The starting design is an antibody Fv modelled against a DUF4230 domain-containing protein from Flavobacteriia. Its VH loops lie over acidic strand and loop segments, while VL rests mainly against neighbouring helices. All structures and changes in binding described here are computed, and none is measured.

Target: MKNVIYAIRAALLVLAGFLAYKTYRVVMEPIEFERIEKRRFADVITSLEDIREAQKLYKQENGQYTGDLDVLIGYVDTGMVDIRTRKDSSFMRYNEVYRTDMNVDTVIYRTIGTESVKERLFTSEYNAEARMRYIPYSDNVEFEMDASVIDRNGVEVPVFEVKAGYDKIYHDLIAKGQYAYFIDENAELIIGSLTEPTLSGNWK

Starting design: VH: EVQLQESGPGLVKPGGSLSLSCAASGFTVGEERMSWVRQTPERGLEWVAYIPRKVDTTYAPSTVKGRFTVSRDNAKNTLYLQMNSLTSEDTAVYYCAAGRRRNSTAFGYWGQGTLVTVSS VL: DIQMTQSPASLSASVGDRVTITCRASENIFIALAWYQQKPGKSPKLLVYNAAKLEEGVPSRFSGSGSGTDFSLTISSLQPEDFATYYCQHYINFRFTFGSGTKLEIK

Predicted structure:
């Protein structure tokens, strides 16, 4: 009789321990997910910002953004830009209207060489294929990039947009059924817009 | 399976207008880059209209700008080419083309082509 | 406008030969170049995109190379089904200009 009582007490202690563990997990899961999200978003956002900087230089040199990510990566890998120096200068010139010498300020640009787009924006070791093509943590899913021109008050304005879906960023967690309550599979990290001339991301 | 099927009237008089359609299957028209390309033995292949994904902004070469308008109807999953002020130089086989890859603009899918003849 | 100069205009070759077709752009197009094959009575077929990437289902005897302004398509060992017309095409800045074509004929 006493051995049955001790077995029941041991079973209740195991149950209590299990319930305490489950309570701990409920408190800790949101904290753990926040740490995972912060780390993963930092990497994805860095890639999105790298794409933005490449698009900005591409547009500066070519007049338009590209909607072709392969073209943008190729631009980073093989493109060249001029190295220019800026010199502010001033000289005195006789002004016929005021009948006196006056300062004329000007800016002189001088090309002194060329450098690769990769070195201008990043480093010579930058791997554009790895950093700009694939969404981090997604098992080689590509970023979605689009570009267009929109009309703002009769003026054509170039725009671009790059997306990374949360369902791709958290691909492994979704496959394991982990943190499902915290993952909005329909949400996306987005930089730029196809309807507004913004270069901002949708994050803070 | 992706398929593109062009159709439209085959004959029109100079100065006239016609509309070509391209019925798509296997993908959603609004979600893919699409183009109209024409061909003659003398000039080879010539693009005449382009529409990017998701947006209604369209592009055309100067040879047809203002005369040709591309549009799409997502409900019918169909791409259209409206051609106005036609001349005999617009006589050609017209192809519908679509992108195959998400991040490359090259046209991986093509229709069979439809002949348009502009003649008195 | 970017012009595409394709050469040669025609080429005769035998089965098993190595053939190279060239395409030159009037301005820098980086790698934004595709190669298409067209057989008589058929639609164009994409062979190569982004200058050097082989499209799915295209035999490995086809290869593309080049960047900037000078591009080439090479067929390492011609097969009977390769006799066709080949076109290059750039697709930069929402423009899509084709070369004039190269007709590859059996000798």
């Amino acid at each position: 009789m006493k051995n049955v009582i001790y077995a029941i007490r041991a079973a209740l202690l195991v149950l209590a321990g299990f319930l305490a563990y489950k309570t701990y997990r409920v408190v800790m899961e949101p904290i753990e997910f926040e740490r995972i999200e912060k780390r993963r978003f930092a990497d994805v956002i860095t890639s999105l910002e790298d794409i933005r900087e490449a698009q900005k230089l591409y547009k500066q040199e070519n007049g338009q953004y590209t909607g072709d990510l392969d073209v943008l990566i190729g631009y980073v890998d093989t493109g060249m830009v001029d190295i220019r120096t800026r010199k502010d200068s001033s000289f005195m010139r006789y002004n016929e209207v005021y009948r006196t010498d006056m300062n004329v300020d000007t800016v002189i640009y001088r090309t002194i060489g060329t450098e690769s787009v990769k070195e201008r924006l990043f480093t010579s070791e930058y791997n554009a294929e790895a950093r700009m093509r694939y969404i981090p943590y997604s098992d080689n899913v590509e970023f979605e990039m689009d570009a267009s021109v929109i009309d703002r008050n009769g003026v054509e304005v170039p725009v671009f947009e790059v997306k990374a879906g949360y369902d791709k960023i958290y691909h492994d967690l979704i496959a394991k059924g982990q943190y499902a309550y915290f993952i909005d599979e329909n949400a996306e990290l987005i930089i730029g817009s196809l309807t507004e001339p913004t270069l901002s991301g949708n994050w803070k | 399976e992706v398929q593109l099927q062009e159709s439209g009237p085959g004959l029109v008089k100079p100065g006239g207008s016609l509309s070509l359609s391209c019925a798509a299957s296997g993908f959603t028209v609004g979600e893919e880059r699409m183009s109209w390309v024409r061909q003659t033995p003398e000039r080879g292949l010539e693009w005449v209209a382009y529409i990017p994904r998701k947006v209604d902004t369209t592009y055309a070469p100067s040879t047809v700008k203002g005369r040709f308008t591309v549009s799409r109807d997502n409900a019918k999953n169909t791409l259209y080419l409206q051609m106005n002020s036609l001349t005999s130089e617009d006589t050609a086989v017209y192809y519908c083309a679509a992108g195959r890859r998400r991040n490359s603009t090259a046209f991986g899918y093509w229709g069979q082509g439809t002949l348009v003849t502009v003649s008195s | 406008d970017i012009q595409m100069t394709q050469s040669p205009a025609s080429l005769s070759a035998s089965v098993g030969d190595r053939v190279t077709i060239t395409c030159r752009a009037s301005e820098n197009i980086f790698i934004a170049l595709a190669w298409y094959q067209q057989k008589p009575g058929k639609s164009p077929k994409l062979l190569v995109y982004n200058a050097a990437k082989l499209e799915e289902g295209v035999p490995s005897r086809f290869s593309g190379s080049g960047s900037g302004t000078d591009f080439s398509l090479t067929i390492s060992s011609l097969q009977p089904e390769d006799f066709a017309t080949y076109y290059c095409q750039h697709y930069i800045n929402f423009r899509f200009t084709f070369g004039s074509g190269t007709k590859l004929e059996i000798k």

Numbering is sequential along each chain. Binder residues are marked VH or VL, and unmarked residues belong to the target. VH Arg53, Lys54 and Arg102 face Glu144 and Asp146, VH Asn103 reaches Leu69 and Glu142, and VL Phe30 lies against Tyr58, Asn62 and Tyr75. The starting design serves as the first running best.

Binding is examined for the VH S104P variant, and the predicted result is a large loss relative to the running best. In CDR-H3, VH Ser104 only grazes Asp68 and Asp70, yet proline leaves no reliable pose. Its ring removes a backbone NH and restricts the chain, which may distort the loop.

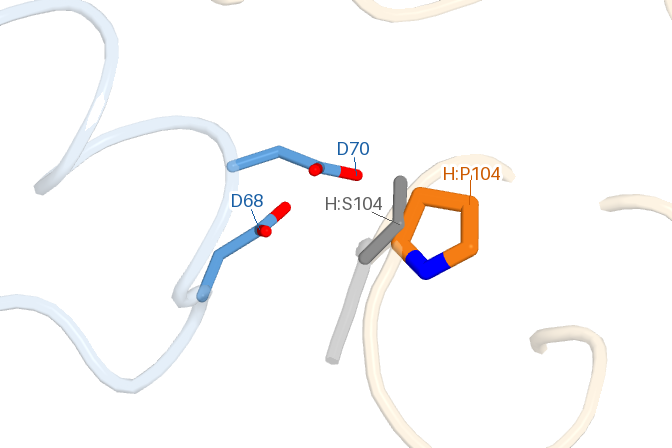
VH S104P beside Asp68 and Asp70, with the old side chain gray, the new one orange and target residues blue. Only one of the repeated predictions is pictured each time, with dashes for its possible hydrogen bonds; the description keeps to bonds found in a majority of the models.

Consider VH R33K. It leaves predicted binding about the same. VH Arg33, in CDR-H1, hydrogen-bonds to the backbone of Gly67, whereas the shorter lysine finds no lasting partner. That bond appears dispensable, at least when the positive charge remains, and arginine stays.

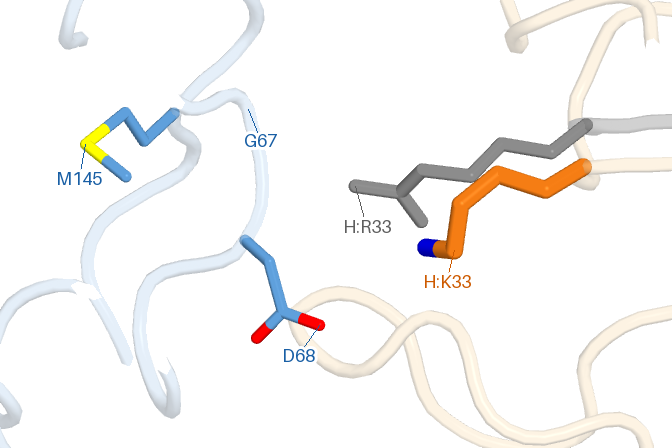
VH R33K with Gly67, Asp68 and Met145.

The VH T105P variant is expected to bind far more weakly than the running best. VH Thr105, in CDR-H3, hydrogen-bonds to Asp68 through both backbone and side chain. Proline has neither an NH nor a hydroxyl to offer the carboxylate, a likely reason why no dependable pose emerges.

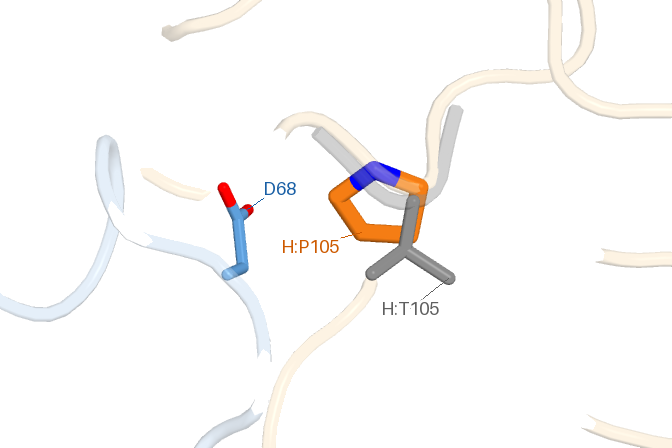
VH T105P with Asp68.

For VH R102I, the computed result is a gain over the running best. VH Arg102, in CDR-H3, packs against Glu144 and forms a salt bridge with it. Isoleucine keeps the packing, and VH Arg53 picks up a salt bridge to the same glutamate. With other cations close by, this position seems better used for nonpolar contact. The variant becomes the running best.

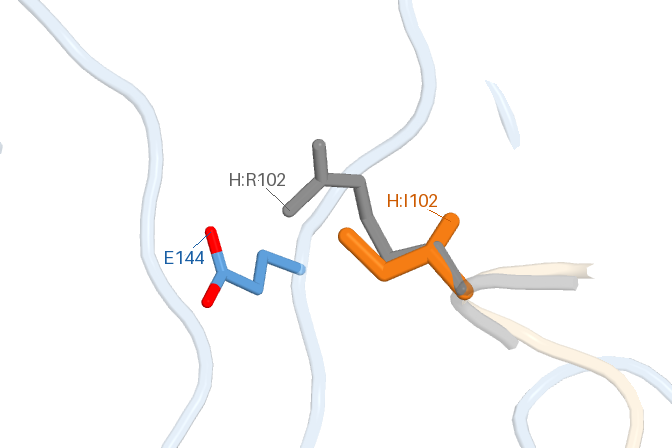
VH R102I with Glu144.

Take VL F94L. It hurts predicted binding. In CDR-L3, VL Phe94 rests on Gln64 and Ala147, while leucine touches Ser148 instead. VH Arg33 gains a salt bridge to Asp146, but VH Lys54 loses its hold on Asp146 and Leu194. The broad, flat ring may help seat the whole Fv.

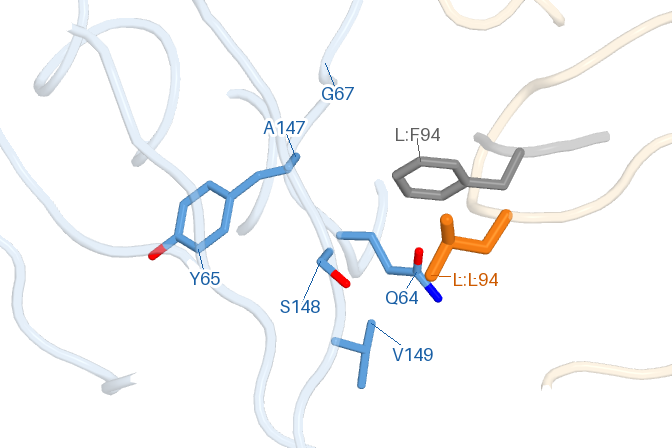
VL F94L with Gln64, Ala147 and Ser148.

The VH N103V variant is predicted to bind much more weakly than the running best. VH Asn103, in CDR-H3, packs on Leu69, makes a backbone hydrogen bond with Asp70, and uses its amide to bond to Glu142 and the Phe143 backbone. Valine is similar in size but branched and nonpolar, and yields no convincing pose. Filling the space is apparently not enough.

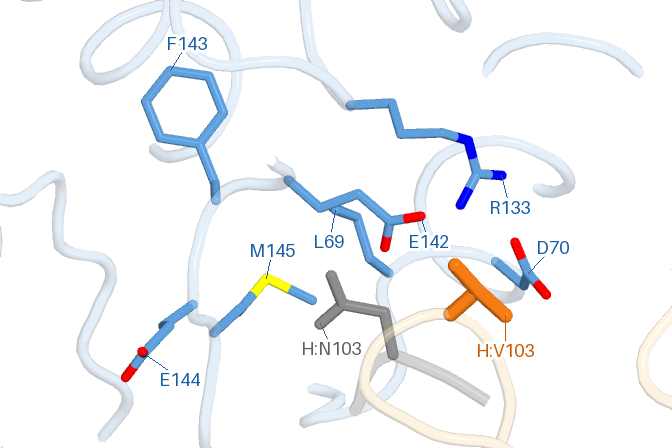
VH N103V with Leu69, Asp70, Glu142 and Phe143.

With VH S104L, the modelled result is a loss relative to the running best. In that design VH Ser104 hydrogen-bonds to Asp70. Leucine merely brushes Asp68, and neighbouring VH Asn103 loses its backbone bond with Asp70. Together with the proline result, this suggests that a small polar residue suits the space beside these aspartates.

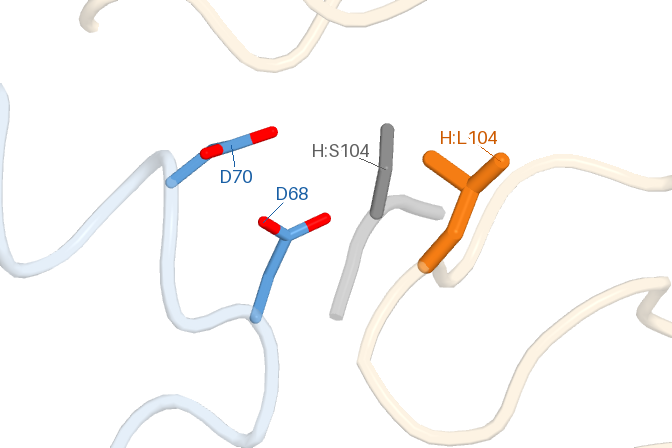
VH S104L with Asp68 and Asp70.

Consider VH R53Y. It hurts predicted binding badly. VH Arg53, in CDR-H2, forms salt bridges with Glu144 and Asp146. Tyrosine packs against Asp146 and Leu194 but carries no charge, and VH Lys54 loses its own bridges to those acids. A new link from VH Arg33 to Asp146 does not appear to compensate for the disrupted pairing.

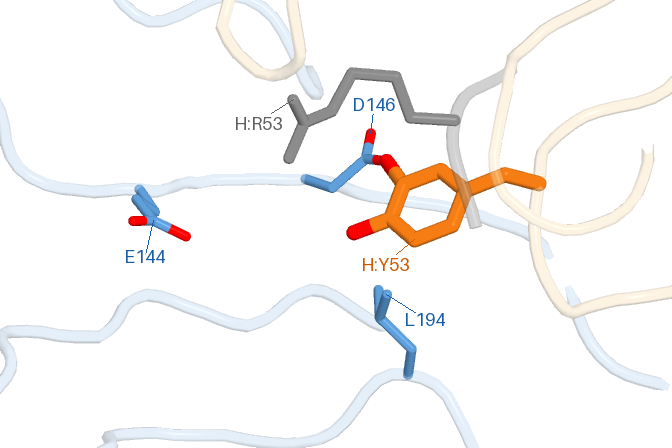
VH R53Y with Glu144, Asp146 and Leu194.

The VL Y49F variant is expected to bind more weakly than the running best. This framework position makes only glancing contact with Asp70, with or without the hydroxyl. Elsewhere, VH Arg33 and Asn103 gain bonds to the Met145 backbone and VH Lys54 stops packing on Asp146. These shifts offer no clear explanation.

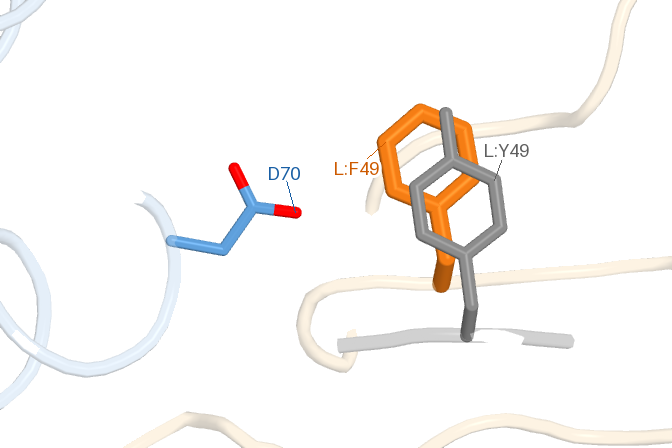
VL Y49F with Asp70.

For VH N103G, the prediction is a large loss relative to the running best. Glycine still hydrogen-bonds through its backbone to Leu69, Asp70 and Glu142, but the packing on Leu69 and the amide's bonds are gone. As with valine, the asparagine side chain seems to be what is missed, and added flexibility may cost something too.

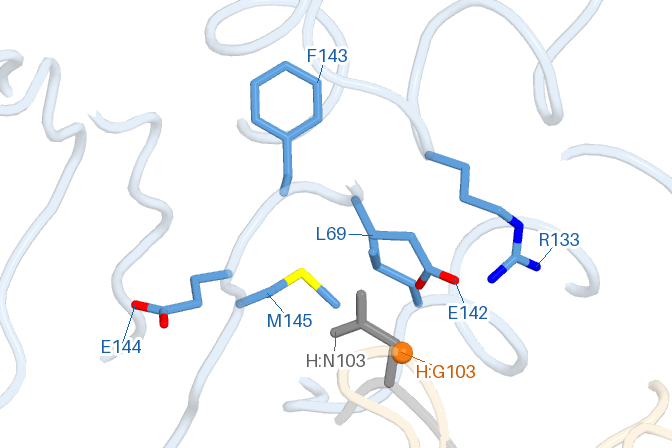
VH N103G with Leu69, Glu142 and Phe143.

Take VL I31D. It sharply reduces predicted binding. VL Ile31, in CDR-L1, lies against Gly74, where the lack of a side chain lets a nonpolar group approach the helix closely. Aspartate gives no trustworthy pose, plausibly because its charge would be shielded from water near the like-charged Asp70.

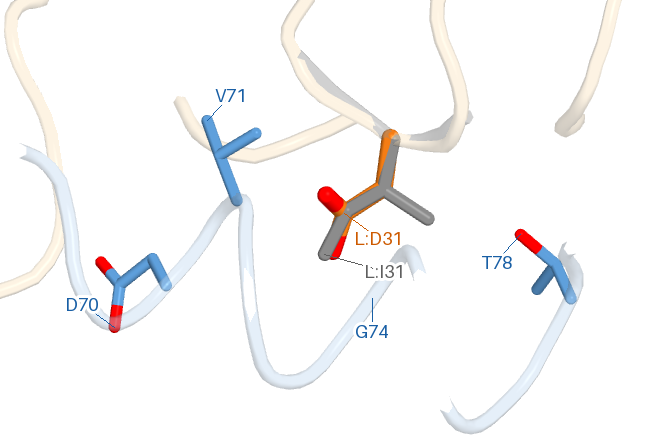
VL I31D laid onto the earlier design's pose, with Asp70, Val71, Gly74 and Thr78.

The VH V55Y variant is predicted to bind far more weakly than the running best. VH Val55, in CDR-H2, nestles against Ser148 and Leu194. Tyrosine keeps contact with Leu194 and adds a hydrogen bond to Glu161, and new bonds form elsewhere. However, VH Lys54 loses Asp146 and Leu194, so the larger ring probably displaces its neighbour.

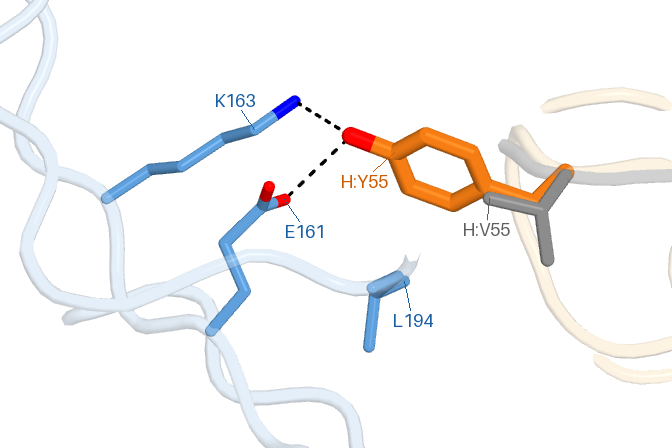
VH V55Y with Glu161, Lys163 and Leu194, the old binder laid onto the new pose.

Binding is examined for the VL K53G variant, and the computed result is a large loss relative to the running best. VL Lys53, in CDR-L2, sits near the like-charged Arg133, and glycine makes no stable contact. Relief from repulsion ought to help, so the local contacts do not explain the result. Glycine may loosen the loop, and VH Lys54 also loses packing on Asp146 and Leu194.

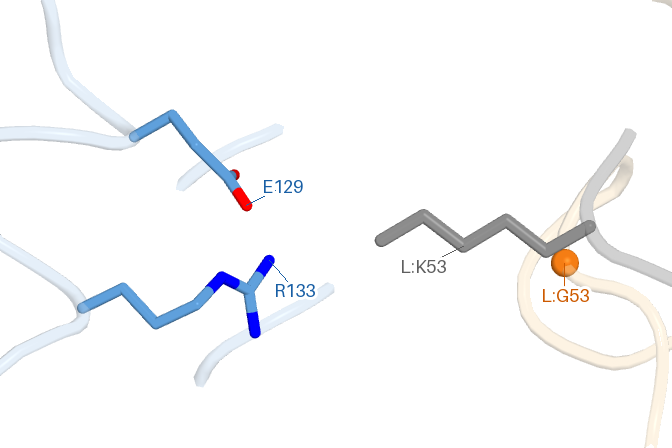
VL K53G with Glu129 and Arg133.

Consider VH T57K. It makes little difference to predicted binding. VH Thr57, in CDR-H2, hydrogen-bonds to Ser148 and the Val149 backbone, while the longer lysine reaches Glu156 for a salt bridge. One polar arrangement seems to replace another of similar worth, and threonine stays.

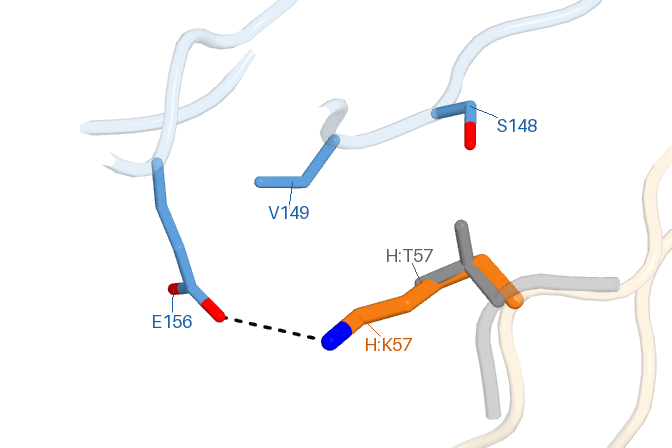
VH T57K with Ser148, Val149 and Glu156.

The VH K54R variant is expected to bind on par with the running best. VH Lys54, in CDR-H2, bridges Glu144 and Asp146, whereas arginine bridges Asp146 and Glu161. Both pack on Leu194 and lie near the like-charged Lys163. Either long cation apparently serves among these acids, and lysine is retained.

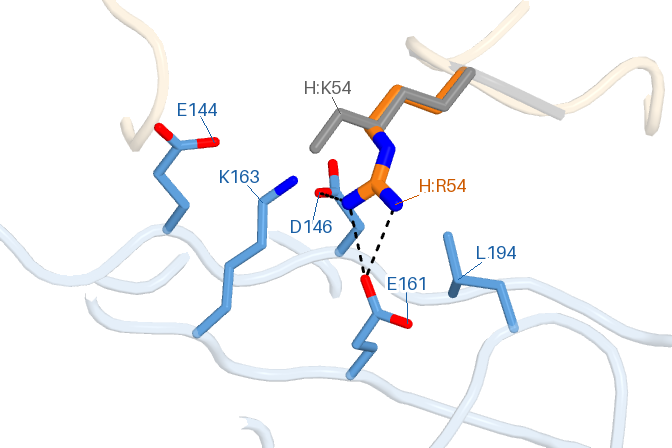
VH K54R with Glu144, Asp146, Glu161, Lys163 and Leu194.

For VH N103W, the modelled result is a large loss relative to the running best. No credible pose is found. The indole is probably too bulky for the space by Leu69 and cannot reproduce the amide's bonds to Glu142 and Phe143. Smaller, similar-sized and larger replacements all fare poorly, which points to a need for both fit and polarity.

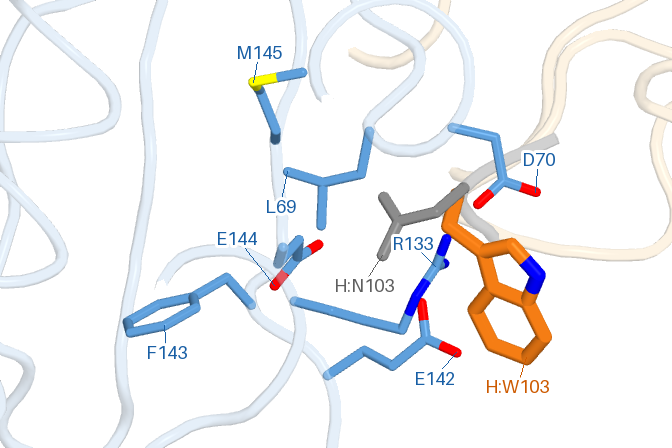
VH N103W with Leu69, Asp70, Glu142 and Phe143.

Take VL F30Y. It helps predicted binding. In the running best, VL Phe30 of CDR-L1 packs on Tyr75 and Gly79. Tyrosine packs on Tyr58 and Tyr75 and hydrogen-bonds to Asn62, which also gains a bond from VL Asn93. The hydroxyl likely adds a polar anchor while the ring preserves aromatic contact. This change is carried forward.

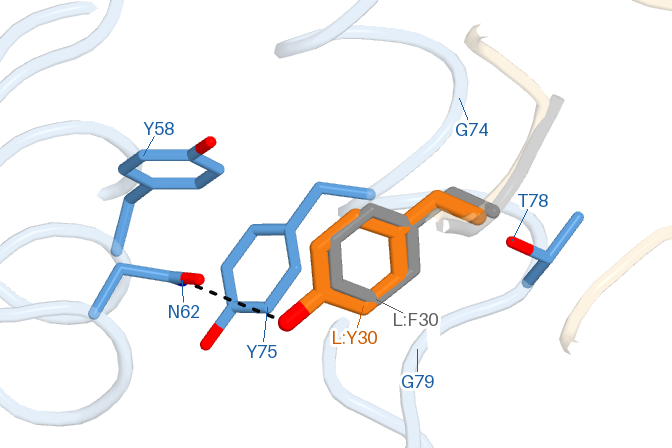
VL F30Y with Tyr58, Asn62, Tyr75 and Gly79.

The best design overall combines VH R102I and VL F30Y. It has a confidently modelled interface and is predicted to bind far better than the starting design.

Final design: VH: EVQLQESGPGLVKPGGSLSLSCAASGFTVGEERMSWVRQTPERGLEWVAYIPRKVDTTYAPSTVKGRFTVSRDNAKNTLYLQMNSLTSEDTAVYYCAAGRRINSTAFGYWGQGTLVTVSS VL: DIQMTQSPASLSASVGDRVTITCRASENIYIALAWYQQKPGKSPKLLVYNAAKLEEGVPSRFSGSGSGTDFSLTISSLQPEDFATYYCQHYINFRFTFGSGTKLEIK

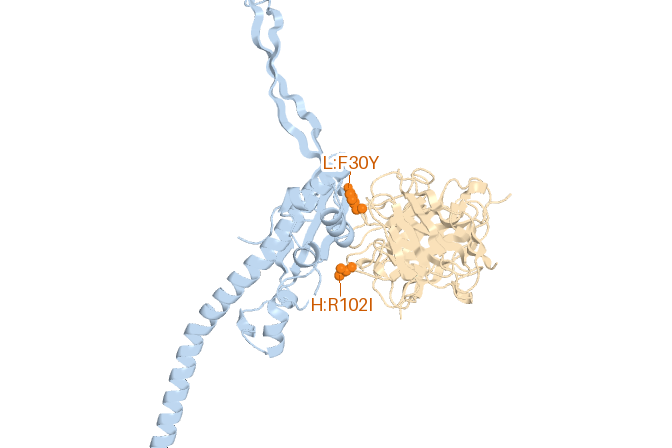
The whole final complex, with the target pale blue, the binder pale orange and the side chains that differ from the start as orange spheres.

For this target, the predictions favor a polar CDR-H3 segment with an asparagine at VH 103 bonding to Glu142 and Phe143, a small serine at VH 104 beside Asp70, and a threonine at VH 105 engaging Asp68. The acidic pair Glu144 and Asp146 is best met by arginine at VH 53 and either lysine or arginine at VH 54, with nonpolar isoleucine at VH 102 and compact valine at VH 55. On the VL side, they favor tyrosine at 30 against Tyr58, Asn62 and Tyr75, a nonpolar side chain at 31 over Gly74, and an aromatic ring at 94. VH 33 and 57 both tolerate lysine.

The predictions argue against proline at VH 104 or 105, bulk at VH 55, 103 or 104, loss of the amide at VH 103 or the charge at VH 53, and an acid at VL 31. They also favor keeping VL Tyr49 and Lys53, even though neither shows an obviously useful contact.